The nanobody covers a patch of the DUF6265 domain-containing protein from the Telluria group that is made of strands, their adjoining loops and part of a helix.

Target sequence: MRKQFLCGLVLASAGAIAHEAPIDKLTWLAGCWSHTGAEKGSVEMWTLPAGGTMLGVARTVKNGKTVEWEHTMIRETEPGIWAYVAKPSRQLEAAFPIKSIGEGEVIFENPQHDFPQRIIYKRDGADGIKARIEGVSKGKEKAFDYPMQRTQCPNGG

Starting nanobody: QWQLVESGGGLVQAGGSLRLSCTASGFSNSPYQQAWYRQTAGNEREWVAFILIDGYTSYAKSVKGRFTISRDNAKNTVYLQMNSLKPEDTAVYYCATVYVDDGGKLRLHWGQGTPVTVSS

This is the structural model for those sequences.
């Protein structure tokens, strides 16, 4: 089997007209976060909004080994259409359109995704956030909460 | 299947106002994100305004302060109130909504467009 890397030129014409972006309301998510109760080395990291994107990465460490990772981008998937685009280590990429955005809260939802259908980030004081995934899996409602505290970014330096 | 029907376009003098409507039919669910776009001859469609189901709005810089997007969920209708119109606003205006297809990919569903001409 050959993996073909197609060199597709996506022509980014001069669509650099600045417009108000919903990610500008998400600066509270930026930074580095440790999951409550998780092994040291587990982290979630988000950039500030820039260039029409917020970049995220998460790593879960158990027994001294990375067992899961995910990279994420909150971005336009088309001009004027915003989504949380996630690639978990053991799943296909999935996009979750923004459903709502409020003070210190954002909800992303993809009703056609197997699980989760909804991803929620909520600010929890000055130094905390809570991520939540929820939906229906195999006919049952499920929800998982991931409380996190702000931490120093693991940059080695 | 969603059908989006735009209305309210027409001819207006510069400085005037128009209100565009976009009515969704065929299904009872309100879409999460709805937007207005416009297209001038020979150019790509340009995003104009965006609204979430909860009422969050944002605007292209070229229209902010002059255009207002709003929605009436009971009527499955999104509006674009266009004030202080300029000849540069002349375009075909389209409403669109995002949906997730059977493969989990984001797609746009478009209306047929309503033409707006702003004369000087």
């Amino acid at each position: 089997m050959r993996k073909q890397f197609l060199c597709g030129l996506v022509l980014a014409s001069a669509g650099a007209i600045a417009h108000e972006a919903p990610i500008d309301k998400l600066t509270w998510l930026a930074g580095c976060w440790s999951h409550t109760g998780a092994e040291k080395g587990s982290v979630e990291m988000w950039t500030l909004p820039a260039g029409g994107t917020m970049l995220g990465v998460a790593r879960t460490v158990k027994n001294g080994k990375t067992v899961e990772w995910e990279h994420t981008m909150i971005r336009e998937t088309e001009p004027g259409i915003w989504a949380y685009v996630a690639k978990p280590s053991r799943q296909l990429e999935a996009a979750f359109p923004i459903k709502s955005i409020g003070e210190g809260e954002v909800i992303f939802e993809n009703p056609q995704h197997d699980f989760p259908q909804r991803i929620i980030y909520k600010r929890d004081g000055a130094d905390g956030i809570k991520a939540r995934i929820e939906g229906v899996s195999k006919g049952k409602e499920k929800a998982f909460d991931y409380p996190m505290q702000r931490t120093q970014c693991p940059n080695g330096g | 299947q969603w059908q989006l029907v735009e209305s309210g376009g027409g001819l207006v003098q510069a400085g005037g106002s128009l209100r565009l409507s976009c009515t969704a039919s065929g299904f009872s669910n309100s879409p999460y994100q709805q937007a207005w776009y416009r297209q001038t001859a020979g150019n790509e469609r340009e995003w104009v305004a965006f609204i979430l189901i909860d009422g969050y709005t944002s605007y292209a810089k070229s229209v902010k302060g002059r255009f207002t997007i709003s929605r009436d969920n009971a009527k499955n209708t999104v509006y674009l109130q266009m004030n202080s119109l300029k000849p540069e606003d002349t375009a075909v205006y389209y409403c669109a909504t995002v949906y997730v297809d059977d493969g989990g990919k984001l797609r746009l569903h478009w209306g047929q467009g309503t033409p707006v001409t702003v004369s000087s």

All structures here are models, and effects on binding are computed from them rather than measured. Numbering is sequential along each chain, and residues belong to the binder unless marked as the target's. Each variant is built on and compared with the template, the best design so far, which is replaced only when a variant improves on it.

Q: Y56 in CDR2 lies against target P22, K25 and I101. Is the predicted effect of Y56H on affinity enhancing, neutral or detrimental?

A: Detrimental. Histidine keeps target P22 and K25 but loses I101, and S58 leaves target E20. The larger tyrosine ring probably spans this patch better.

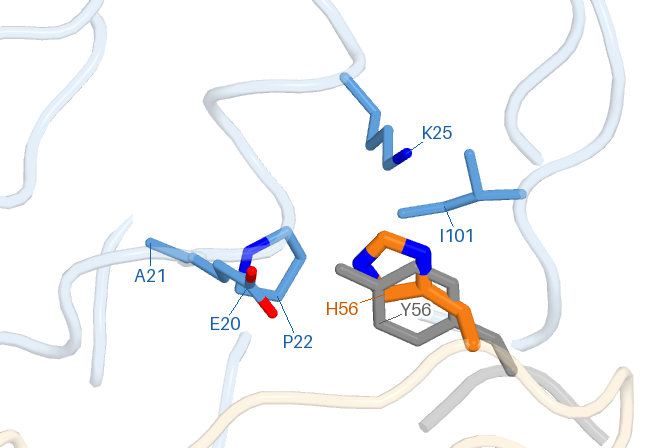
Y56H, with the old side chain gray, the new one orange, and target residues including P22, K25 and I101 blue. Here and below, any dashes link polar atoms that lie close in one sampled model; the text follows the consensus of the predictions, so the two can differ.

Q: Y32 in CDR1 contacts target K99, E109 and P111, hydrogen-bonding to that glutamate, while V98 in CDR3 touches target I81. Is predicted binding worse or better with Y32D/V98M?

A: Far worse. The binder cannot be placed reliably. Aspartate may repel target E109, or methionine may crowd the interface, but their effects cannot be separated.

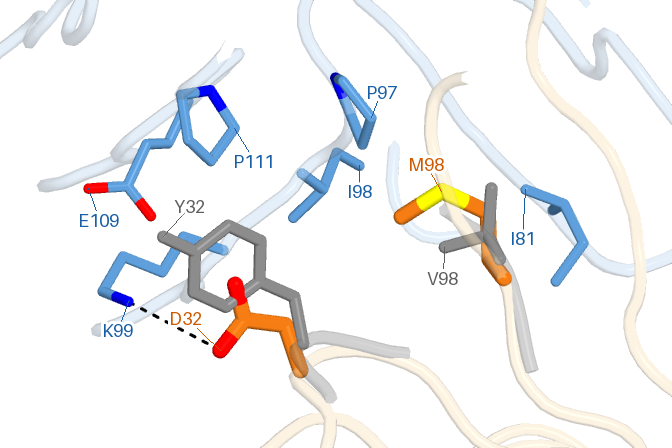
Y32D/V98M with target I81, K99, E109 and P111.

Q: Y59 in CDR2 only grazes target H19 and E20. Is Y59K tolerated without loss of predicted affinity?

A: Yes, with little change. Lysine grazes target H19, while Q33 gains packing on target W82 and S58 loses target E20. Position 59 seems too peripheral to matter much.

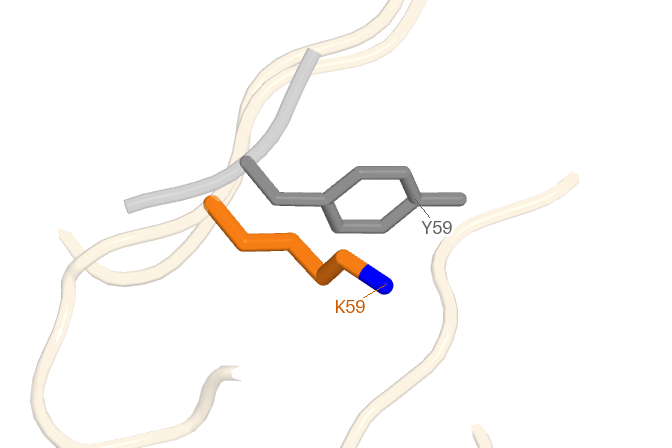
Y59K, with no target residue close enough to draw.

Q: L52 in CDR2 rests on target I98, S100 and I101, and Y32 on target K99, E109 and P111. How does Y32R/L52V affect computed affinity: enhancing, neutral or detrimental?

A: Detrimental. Arginine merely brushes target P111, without the hydrogen bond to target E109, and the shorter valine reaches only target I98. Either loss could be responsible.

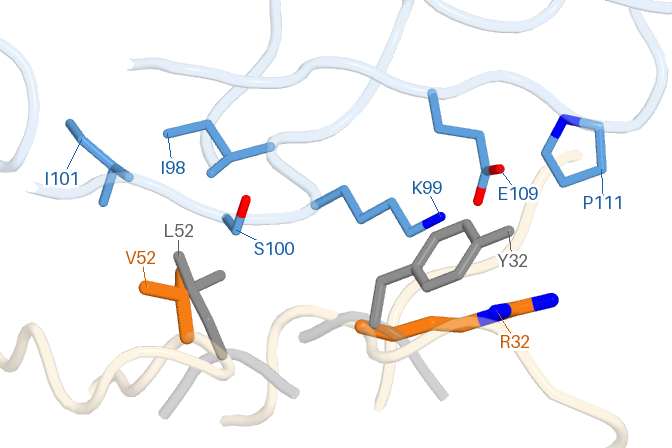
Y32R/L52V with target I98, S100, I101, E109 and P111.

Q: D54 in CDR2 touches target S100 and hydrogen-bonds to the backbone of target I101. Is modelled binding worse or better with D54N?

A: Better, so D54N enters the template. Asparagine keeps both contacts, although Y32 loses target P111 and S58 loses target E20. A neutral amide may cost less to bury than a carboxylate.

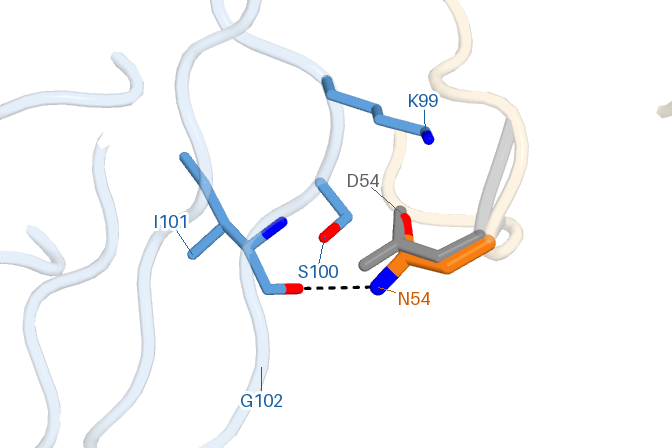
D54N in overlay, with target S100 and I101.

Q: Q33 in CDR1 hydrogen-bonds to the backbone of target W82 and I98. Is Q33R tolerated without loss of expected affinity?

A: No, predicted affinity falls. Arginine makes neither bond and only skims target G80 and I81, though F50 gains contact with target G80. The longer, charged side chain probably fits poorly against this stretch of backbone.

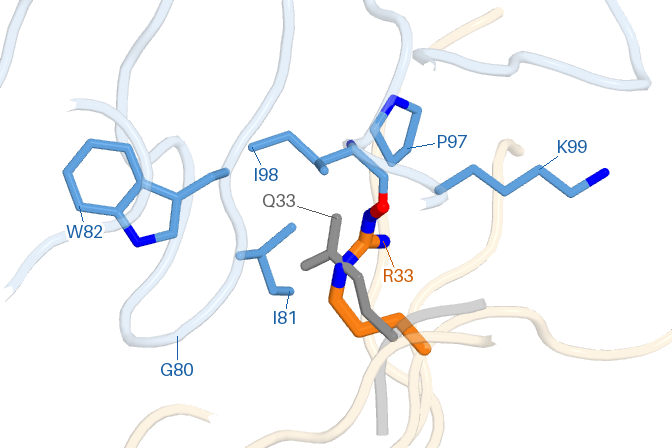
Q33R with target G80, I81, W82 and I98.

Q: L106 in CDR3 sits on target T77, A95 and P97. Is L106I enhancing, neutral or detrimental for predicted affinity?

A: Enhancing, and it is carried forward. Isoleucine meets target I81 and P97, F50 gains target G80, and V100 gains target P111. Q33 trades its backbone bonds for one to target G80, and L52 leaves target I98. Branching nearer the backbone may let the whole interface settle more snugly.

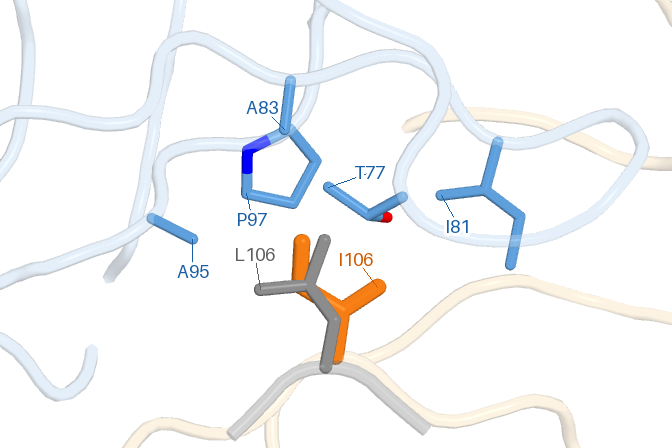
L106I with target T77, I81, A95 and P97.

Q: The backbone of G104 in CDR3 hydrogen-bonds to target N110. Is computed binding worse or better with G104A?

A: Neither, so glycine stays. Alanine keeps the bond and adds contact with target Q112, apparently too small a gain to matter.

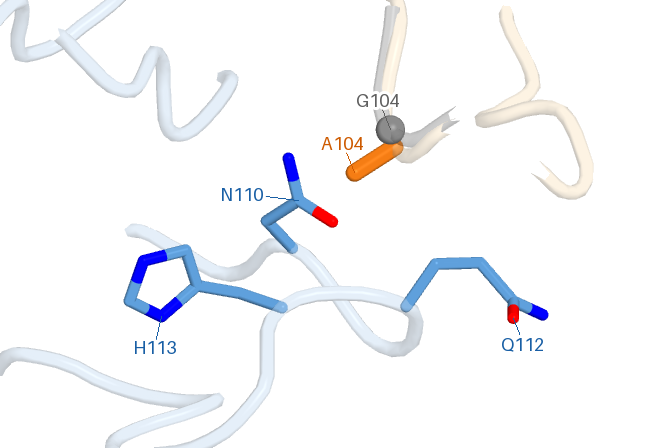
G104A in overlay, with target N110, Q112 and H113.

Q: P31 in CDR1 has no lasting target contact, and I53 in CDR2 leans on target K99. Is P31D/I53P tolerated without loss of modelled affinity?

A: Yes, and predicted affinity even improves, so both join the template. P53 keeps the contact with target K99 and D31 just reaches that lysine, while Y32 loses target P97 and K99. Proline may stiffen CDR2 and aspartate may attract the lysine, but neither mutation is tested alone.

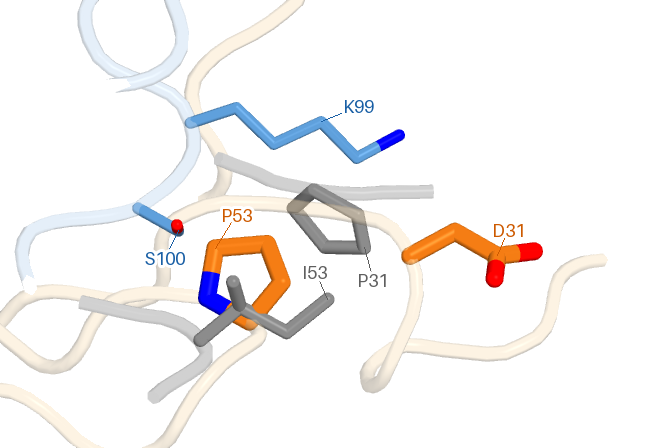
P31D/I53P with target K99 and S100.

Q: G104 now only skirts target N110 and Q112. Is the expected effect of G104Y on affinity enhancing, neutral or detrimental?

A: Detrimental. Tyrosine lies against target Q112, so the contacts do not explain the loss. Perhaps the loop accommodates a methyl group but not a bulky ring.

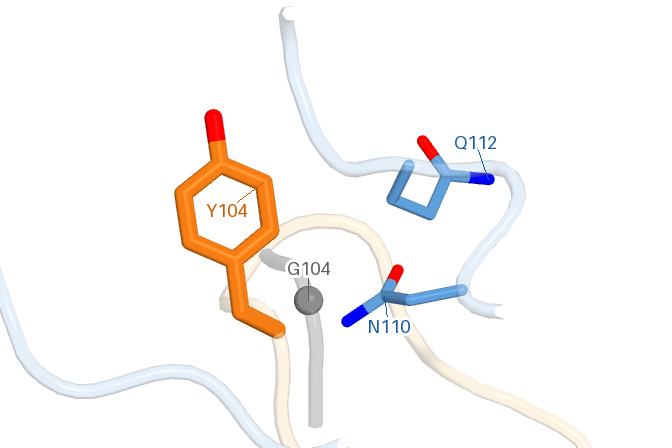
G104Y with target N110 and Q112.

Q: G103 in CDR3 makes no consistent contact with the target. Is predicted binding worse or better with G103S?

A: Neither; it is about the same. Serine finds no stable partner either, which probably explains the indifference.

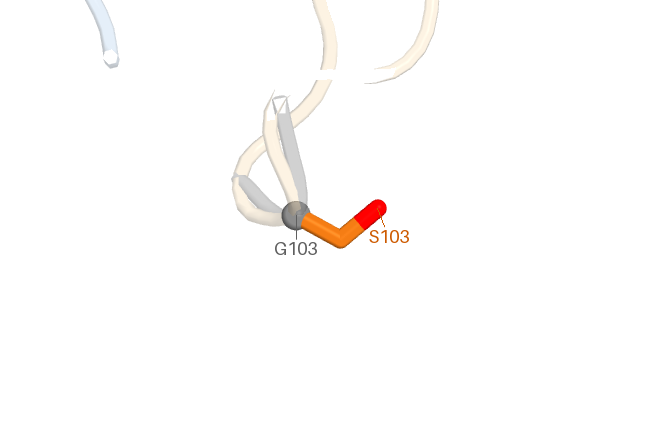
G103S, with no target residue near enough to show.

Q: In the current template, L52 covers target K99, S100 and I101. Is L52Q tolerated without loss of computed affinity?

A: No, the predicted loss is large. Glutamine hydrogen-bonds to the backbone of target I101 but gives up leucine's packing. One polar bond apparently cannot replace a well-fitted nonpolar side chain here.

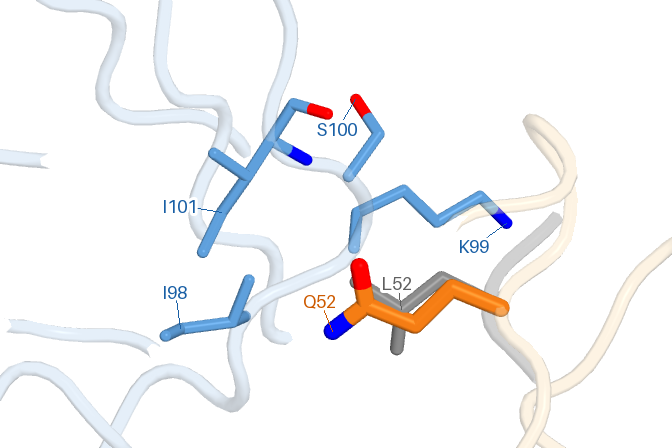
L52Q with target K99, S100 and I101.

Q: F50 in CDR2 nestles against target P22, G80 and W82, and L52 against target K99, S100 and I101. Is F50E/L52T enhancing, neutral or detrimental for modelled affinity?

A: Strongly detrimental. No dependable arrangement of the complex emerges. Swapping two hydrophobic residues for a charged and a small polar one probably strips the interface core, though each one's share is unknown.

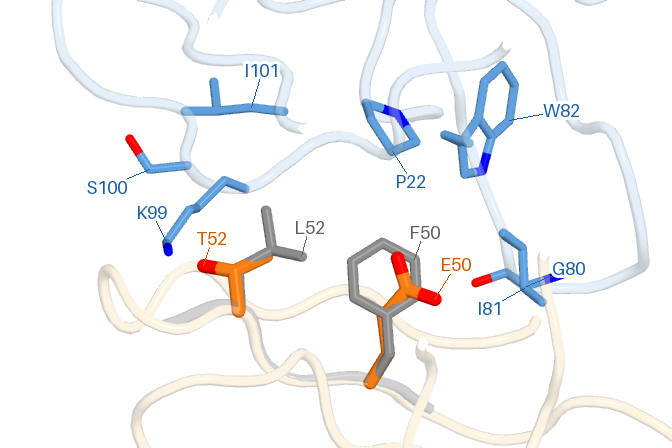
F50E/L52T in overlay, with target P22, G80, W82 and I101.

Q: Neither N29 nor Q34, both in CDR1, touches the target consistently. Is expected binding worse or better with N29I/Q34M?

A: Neither; it hardly moves. The new residues also lack lasting target contacts, so their added hydrophobic surface presumably goes unused.

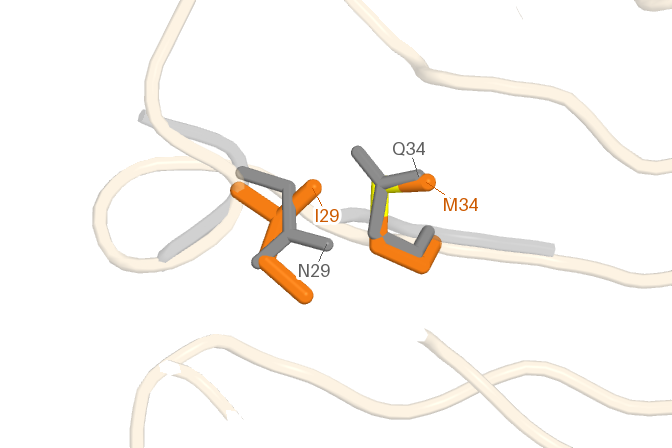
N29I/Q34M, with no target residue within drawing range.

Q: G104 still lies at the fringe of target N110 and Q112. With P31D/I53P now in the template, is G104A tolerated without loss of predicted affinity?

A: Yes, with essentially no change. A104 bonds through its backbone to target N110 and touches target Q112, while I106 loses the contact it now has with target A95. These shifts may cancel.

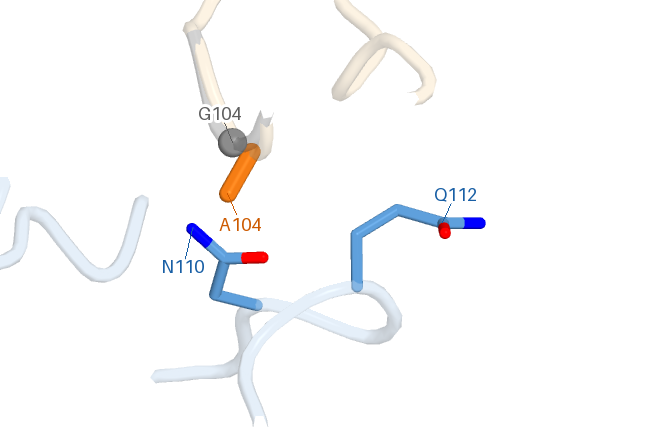
G104A with target N110 and Q112.

Q: L52 lies along target K99, S100 and I101, while N54 touches target S100 and bonds to the backbone of target I101. Is the computed effect of L52Y/N54Y on affinity enhancing, neutral or detrimental?

A: Severely detrimental. The model gives no trustworthy placement from which to read contacts. Two large rings may overcrowd this strand, but neither can be blamed individually.

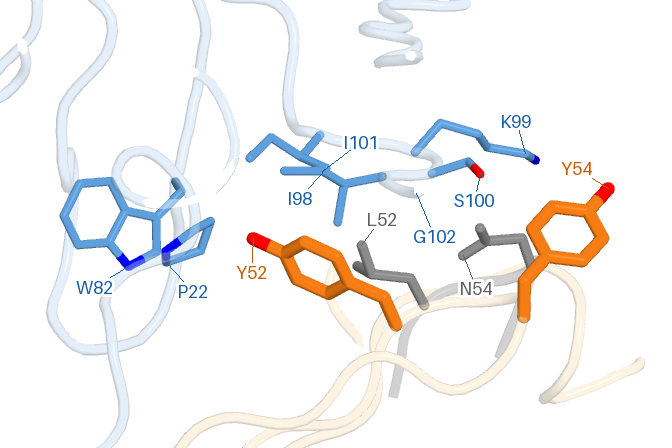
L52Y/N54Y with target K99, S100, I101 and G102.

Q: S58 in CDR2 lightly brushes target E20 and P22. Is modelled binding worse or better with S58H?

A: Neither; it stays about level. Histidine settles against target A21 and P22, but extra contact at this edge seems to be worth little.

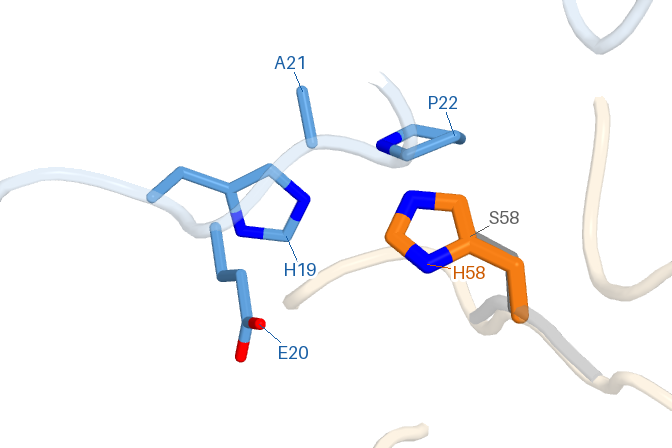
S58H with target E20, A21 and P22.

Q: G104 makes only glancing contact with target N110 and Q112. Is G104S tolerated without loss of expected affinity?

A: Yes, predicted affinity is roughly unchanged. Serine hydrogen-bonds to target N110, while I106 loses target A95. As with alanine, a small side chain seems to fit without net benefit.

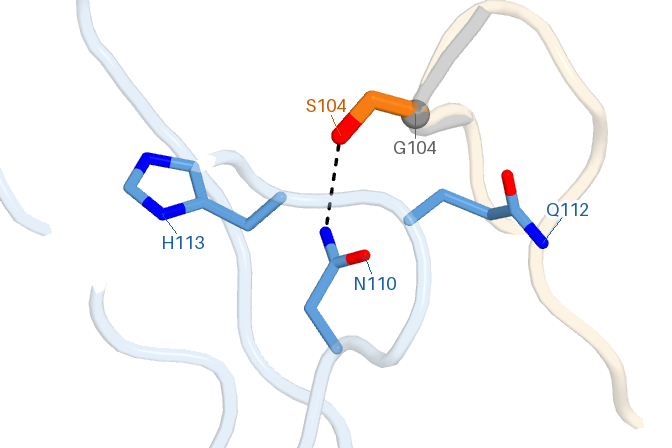
G104S with target N110, Q112 and H113.

The best design overall carries P31D/I53P/D54N/L106I. It is predicted to bind far better than the start, and its interface is modelled with confidence.

Final sequence: QWQLVESGGGLVQAGGSLRLSCTASGFSNSDYQQAWYRQTAGNEREWVAFILPNGYTSYAKSVKGRFTISRDNAKNTVYLQMNSLKPEDTAVYYCATVYVDDGGKIRLHWGQGTPVTVSS

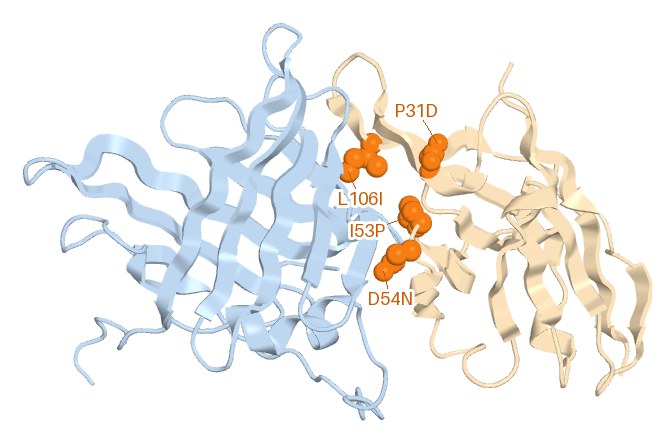
The whole final complex, with the target pale blue, the binder pale orange and side chains that differ from the start as orange spheres.

For this target, the predictions favor a hydrophobic CDR2 core: aromatic F50 on target P22, G80 and W82, medium-sized aliphatic L52 along target K99 to I101, and Y56 bridging target P22, K25 and I101. Beside it they prefer neutral N54 to aspartate, and D31 with P53, as a pair, near target K99. Q33, Y37 and N54 supply hydrogen bonds to the backbone of target G80, P79 and I101 respectively, while framework W47 covers target P79 and G80. In CDR3, the branched aliphatic V98, V100, I106 and L108 cover the surface around target I81 and P97, with isoleucine preferred to leucine at 106.

The predictions argue against glutamine at binder position 52, arginine at 33, histidine at 56 and tyrosine at 104, and every double mutation that replaces Y32, F50 or L52 also fares worse. The mutations tried at 29, 34, 58, 59 and 103, like small side chains at 104, make little difference to computed binding.